Student: An exposed methionine sits among the charged side chains of this site on phosphoribosyl-dephospho-CoA transferase from Betaproteobacteria, and an 88-residue minibinder is modelled against it.

The target sequence is: MVSLHRHQLAWLTRSGWAAVLGRPWDVQARDCLAHWALHRLPLVVTRQPAHAGADGWIALGLPAPACWGRRRLVLQVPRAAVDGLGEFPRLADVQDLLPPPAWDVLRELLGRLSQCHAAARVFGSYGWQAISGLDHVRAGSDLDLSIAVEGAIHADAVARALGLFEAPQLRLDGELMFGDGAAVAWREWAEWRGGRARAVMVKRLDGVHLHRDAAWCGHTEPMEIAA

The starting binder is: MSRRRREISEENAEIIRHAVRKLASRSPVMREVLEAVGGAPTNQEFVEALLRRYGEEGLRERLEAAAGSSDLREDADATIDIFEKAAR

Co-folded model of the target and the binder:
Amino acid sequence: MVSLHRHQLAWLTRSGWAAVLGRPWDVQARDCLAHWALHRLPLVVTRQPAHAGADGWIALGLPAPACWGRRRLVLQVPRAAVDGLGEFPRLADVQDLLPPPAWDVLRELLGRLSQCHAAARVFGSYGWQAISGLDHVRAGSDLDLSIAVEGAIHADAVARALGLFEAPQLRLDGELMFGDGAAVAWREWAEWRGGRARAVMVKRLDGVHLHRDAAWCGHTEPMEIAA
Amino acid sequence: MSRRRREISEENAEIIRHAVRKLASRSPVMREVLEAVGGAPTNQEFVEALLRRYGEEGLRERLEAAAGSSDLREDADATIDIFEKAAR
């Protein structure tokens, strides 16, 4: 199995879903999970429990849509239950889900990201709505982007592009994802790089750490499920 | 023992303080928390003030309430995880 990363999607086998649905769930959670199984919808890779010695299980999540109370469902499955891995939709492919007043500003953002050789994927409520076709988005939902970057200079260019996004009642959130699997909120990156913050919280599949220097931006290995 | 406070490392105390400040910028619940425990001189004293004022359960409830957006959820979860490991 290839290494896991933040905001990665995972599809279960038929037997994997049968095992999940056989566990104790309340009615609301069971109905949501049954819908996911029926429509072969993915789960998301979440923070993995510590230490490599407990191999064989993968932690997954499902933020349910409105019709099942927007519950955050959490589960673990054996590696054999995962049929495939994939990515959240690209921002360019889900433009029509955003509020119409944001469409022109979104097209400008897509152009700026292209010019700095970056592509955004949408996670969070907009990403899930694109995947499931159900109501995840609500008034006040942020647009959550994940954007792969090749190092600190590239991350700076991407953060500048993101900072120009302004749309009525739509906040742009998201993370810059470095090649080793480290992720940093883009606003926190900008504050830290601009000297307005002394430290930055770096998020990985195994947890979080505060960093005060730039050594992690190109020399830290991504979290992997050991081969 | 009614109080289950373990020593929290300086690094973890700093993570807690960083996360609470970030959550307070967007969560009224956590803004009230930050205002109530204020400007402790050290990160360890900040964590002690949080525990004295709210206890582990009261703080967990507030952190869970504040974790409404995906951006803030991980900061809240990291804080909860630190306290849960300390409680054993």

How do they meet?

Tutor: All the structures and binding changes here are computed predictions, not measurements. That methionine is target M201. From binder helix 1, H18 rests against target M201 and L210 and hydrogen bonds to target E188, while binder I15 covers target V208 and L210. Binder helix 5 adds salt bridges to target R6 and R72.

Student: Taking that design as the baseline, what is the expected outcome of S25R?

Tutor: Probably improved binding. Binder S25, in helix 1, has no lasting contact with the target, whereas arginine forms a salt bridge with target E191. Its length and positive charge likely give it a partner that serine cannot reach. This variant becomes the baseline.

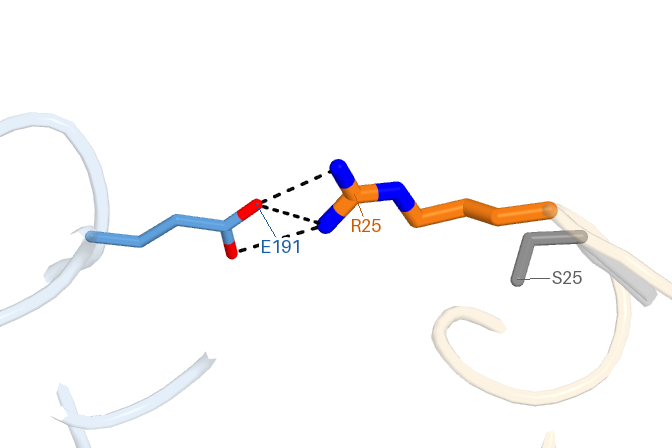
S25R beside target E191, with the old side chain gray, the new one orange and target residues blue. The close-ups each come from a single predicted structure, whose polar contacts are dashed; a bond that most other predictions lack is treated as absent in the text.

Student: Is the E74I variant a stronger binder, a weaker one, or no different?

Tutor: Much weaker, by prediction. Binder E74, in helix 5, pairs with target R6. Isoleucine lies against target K203 but cannot replace that salt bridge, which probably contributes to the loss. E74 stays.

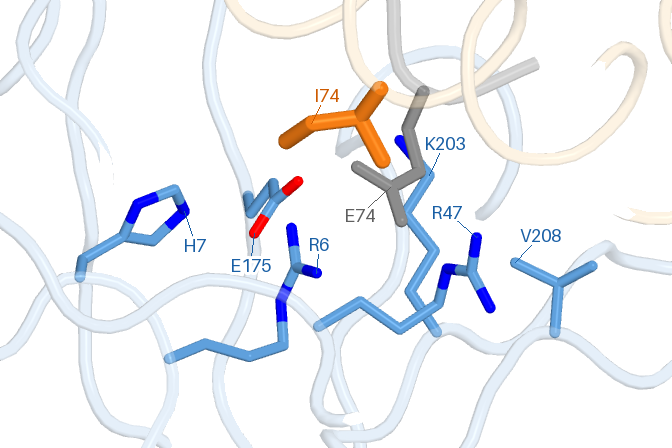
E74I with target R6, R47, E175 and K203.

Student: Does H18R help or hurt?

Tutor: It is predicted to hurt badly. Binder H18 both bonds to target E188 and fits against M201 and L210. With arginine, no reliable bound arrangement emerges, so there are no new contacts to read. A long, charged side chain may suit this partly nonpolar spot poorly. The baseline holds.

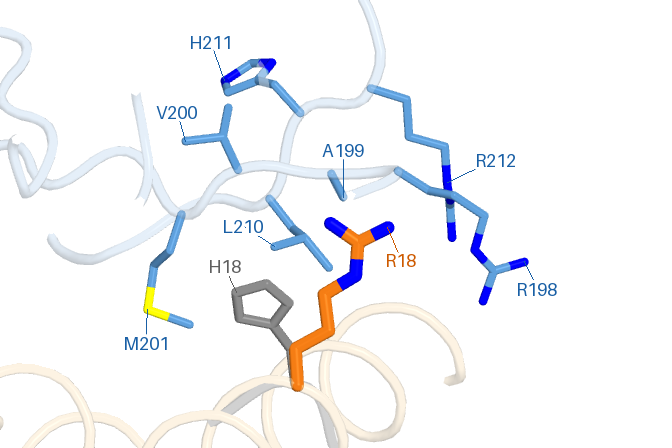
H18R laid onto the baseline's pose, near target A199, M201, L210 and R212.

Student: Does H18F compromise recognition of the target?

Tutor: No, predicted recognition is about the same. Phenylalanine gives up the hydrogen bond but lies against target E188, A199, M201 and L210. Another flat ring seems acceptable, perhaps because extra packing offsets the lost bond. The baseline keeps histidine.

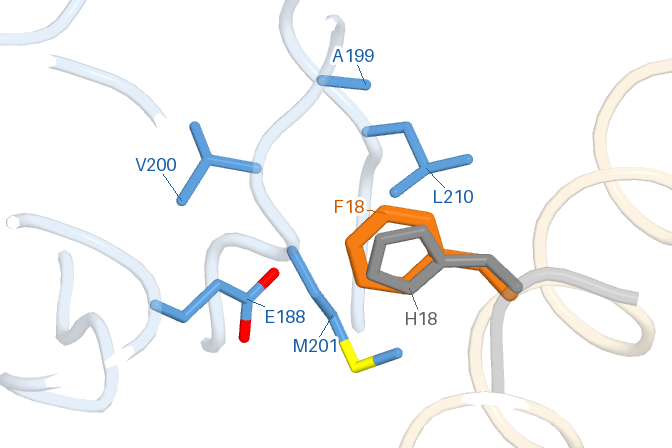
H18F among target E188, A199, M201 and L210.

Student: What should I expect from R26D?

Tutor: Probably unchanged binding. Binder R26, in helix 1, bridges to target D142 and D173 but presses against the positive R171. Aspartate pairs with target R171 instead. Meanwhile, binder D71 gains a backbone hydrogen bond with target K203 and is no longer close to target D173. This mixed patch apparently accommodates either charge. R26 remains.

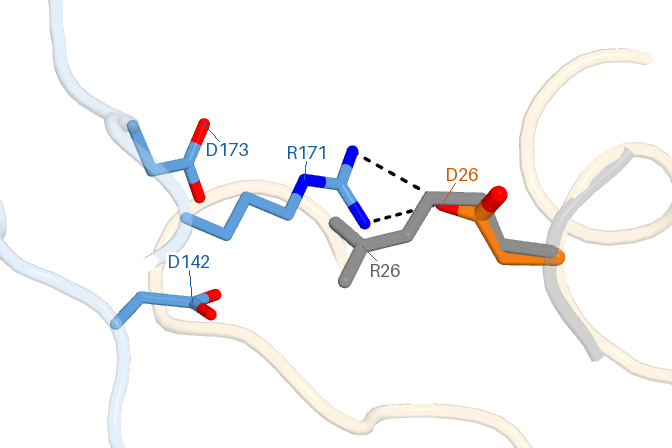
R26D with target D142, R171 and D173.

Student: Where does E14W belong: stronger, weaker or no change?

Tutor: With the weaker predicted binders. Binder E14, in helix 1, touches target L210 and forms a salt bridge with R212. Tryptophan spreads over target A199, M201 and L210 without that bridge. Binder H18, R25 and R26 also lose their respective contacts with target L210, E191 and R171, suggesting that the bulky ring unsettles the helix's fit. The edit is dropped.

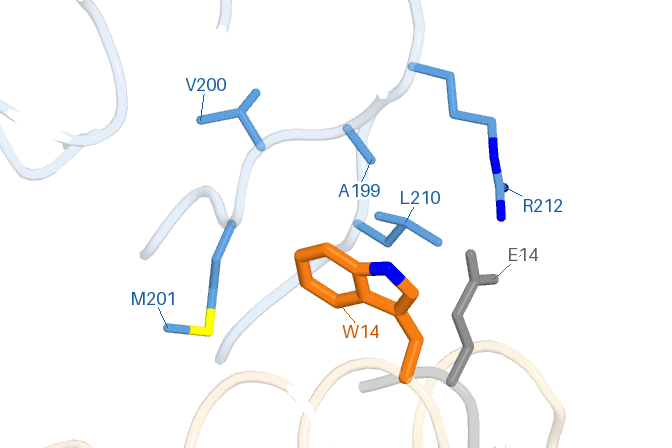
E14W near target A199, M201, L210 and R212.

Student: Is D81Q a help or a hindrance?

Tutor: A hindrance, as modelled. Binder D81, in helix 5, only grazes target R47, and glutamine makes a hydrogen bond to it. Charges attract even without close contact, so removing the negative charge may cost more than the new bond returns. D81 stays.

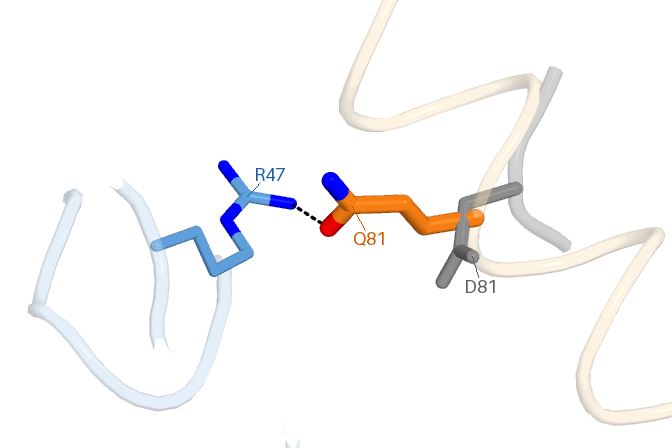
D81Q beside target R47.

Student: Is recognition compromised by E74V?

Tutor: Yes, predicted recognition suffers, though less than with isoleucine. Valine likewise trades the salt bridge to target R6 for packing against K203, and binder K85 now sits near the similarly charged target R47. Both nonpolar edits point to a need for the acid, although the contacts do not explain why isoleucine fares worse. The baseline is unchanged.

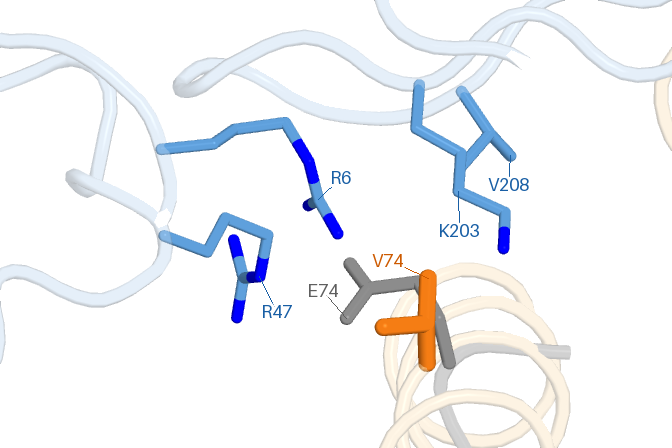
E74V with target R6, R47, K203 and V208.

Student: What is the likely effect of D81E?

Tutor: Binding is expected to stay about the same. The longer acid turns a glancing contact with target R47 into a salt bridge, with no clear benefit. Together with D81Q, this suggests that charge matters more here than a direct bond. The baseline retains aspartate.

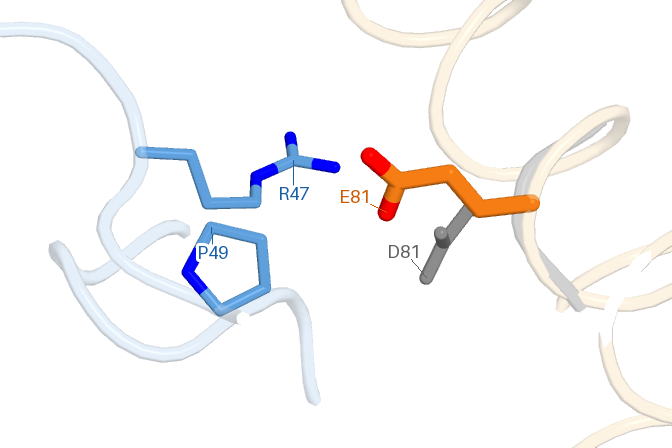
D81E near target R47 and P49.

Student: Would you class D71E as stronger, weaker or unchanged?

Tutor: Stronger, in the prediction. At binder position 71, in helix 5, both acids lie near the negative target D173. Elsewhere, binder K22 gains packing against target E188. The longer side chain might let the interface settle differently, but the contacts do not clearly explain the gain. The baseline is now S25R+D71E.

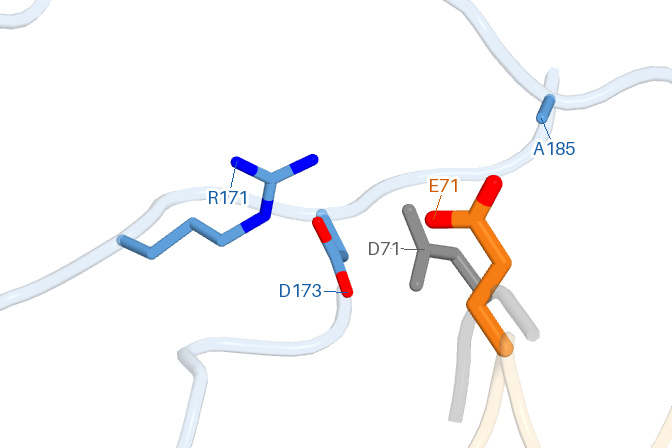
D71E with target R171, D173 and A185.

Student: Does I15K help binding or hurt it?

Tutor: It hurts predicted binding severely. Binder I15, in helix 1, rests on target V208, and the lysine variant cannot be placed on the target with confidence. Putting a charge against a nonpolar strand surface probably strips it of water without supplying a partner. I15 is kept.

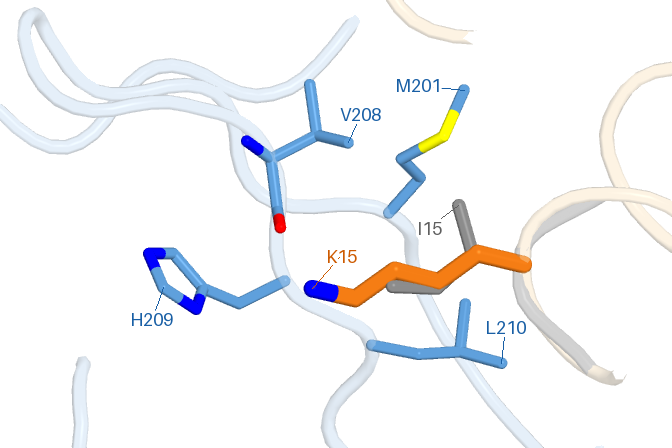
I15K laid onto the baseline's pose, near target M201, V208, H209 and L210.

Student: Does K22E impair recognition?

Tutor: Yes, the computed loss is large. Binder K22, in helix 1, lies against target E188 and forms a salt bridge with it, despite the nearby positive K203. The glutamate variant has no trustworthy pose, plausibly because attraction to target E188 becomes repulsion. Lysine stays.

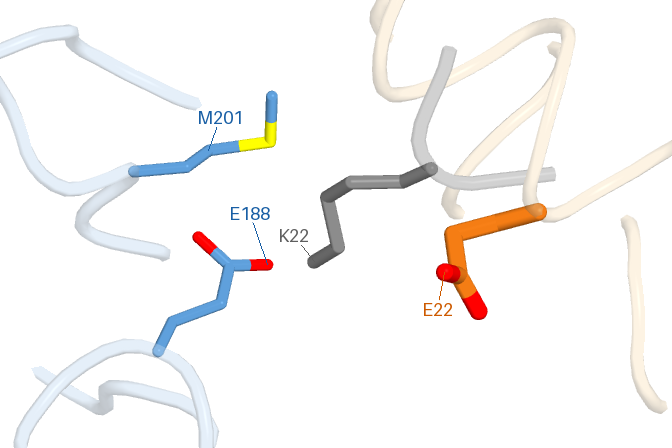
K22E with target E188 and M201.

Student: How is binding expected to respond to H18E?

Tutor: It probably falls sharply. Histidine contacts target E188, M201 and L210, while the variant's placement is too uncertain to describe. Glutamate lacks the ring and would bring a negative charge close to target E188, and either could be costly. The baseline stands.

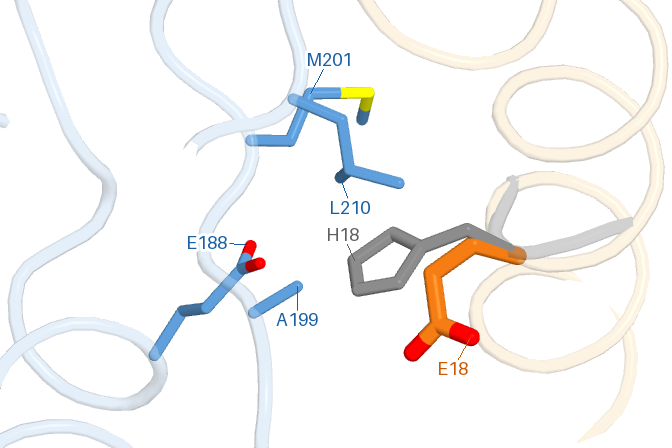
H18E laid onto the baseline's pose, near target E188, A199, M201 and L210.

Student: Which bin takes H18K: stronger, weaker or no change?

Tutor: Far weaker, as predicted. Lysine could in principle pair with target E188, histidine's hydrogen bond partner, yet no dependable complex results. Arginine, glutamate and lysine all do badly while phenylalanine is tolerated, so the likely requirement is a neutral ring against target M201 and L210. H18 remains.

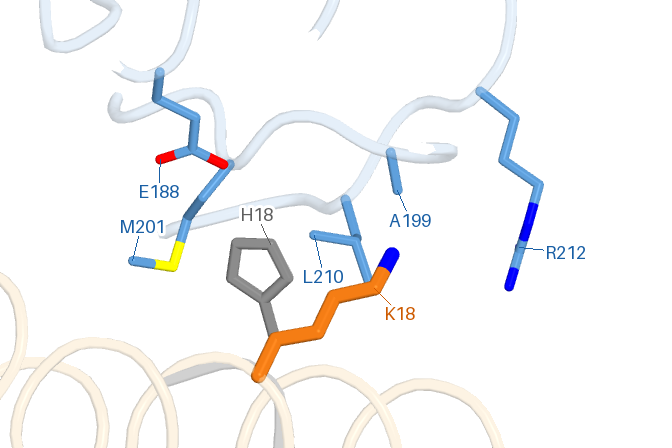
H18K laid onto the baseline's pose, near target E188, M201, L210 and R212.

Student: Does R73V work for the binder or against it?

Tutor: Against it, by prediction. Binder R73, in helix 5, lies along target R72 despite their shared charge. Valine removes that repulsion and still touches target R72, so the contacts alone do not explain the decline. Arginines can stack their flat ends, which valine cannot imitate. The baseline keeps R73.

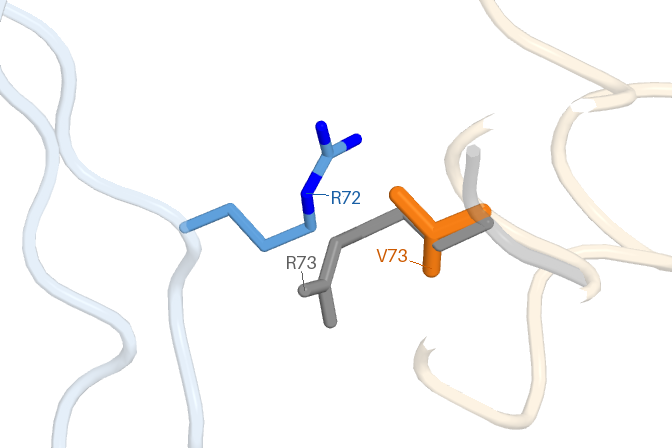
R73V beside target R72.

Student: Does D75Y compromise recognition?

Tutor: No, predicted recognition improves. Binder D75, in helix 5, forms a salt bridge with target K203. Tyrosine instead hydrogen bonds to target E188 and leans on M201, and a ring with a polar tip seems well matched to that pair. The neighbours adjust too: binder E11 gains a hydrogen bond to target H209, and binder E71 settles against target D173. Binder K22 switches its salt bridge from target E188 to E191 and leaves the vicinity of target K203, while binder E74 loses a bridge to that same lysine. The gain may reflect this whole rearrangement. The edit joins the baseline.

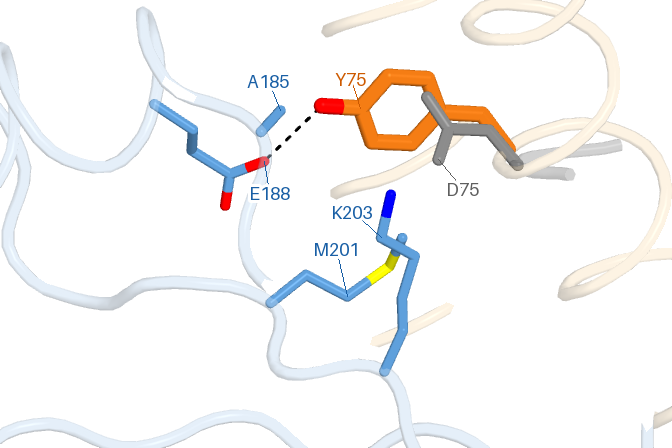
D75Y with target A185, E188, M201 and K203.

Student: Which design comes out best overall?

Tutor: S25R+D71E+D75Y, which is predicted to bind far better than the start and has a confidently modelled interface.

Its sequence is: MSRRRREISEENAEIIRHAVRKLARRSPVMREVLEAVGGAPTNQEFVEALLRRYGEEGLRERLEAAAGSSELREYADATIDIFEKAAR

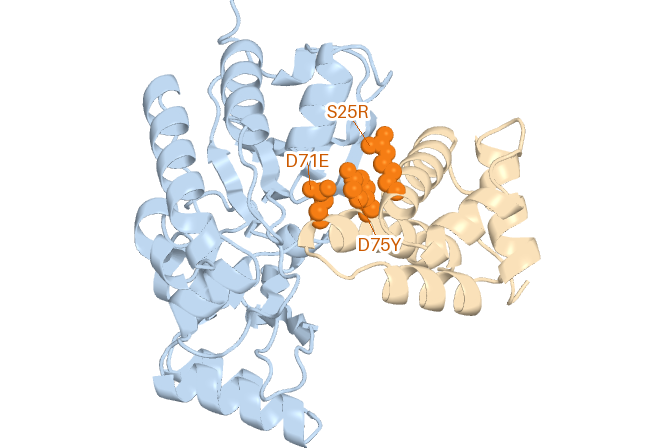
The whole final complex, with the target pale blue, the binder pale orange and side chains that differ from the start as orange spheres.

Student: So what does this target want from a binder?

Tutor: The predictions favor an uncharged centre over target M201, V208 and L210. On the binder, that means a nonpolar side chain at 15, histidine or phenylalanine at 18, and tyrosine at 75, which also reaches target E188.

Around that centre, they favor positive binder residues at 22 and 25, facing target E188 and E191, and acids at binder 14, 74 and 81, facing target R212, R6 and R47. Glutamate is preferred to aspartate at binder 71, and arginine to valine at 73, although both sit near like charges. Binder 26 accepts arginine or aspartate.

They disfavor lysine at binder 15, charged replacements at 18, charge reversal at 22, and giving up the acids at 14, 74 or 81 in exchange for packing or a neutral hydrogen bond.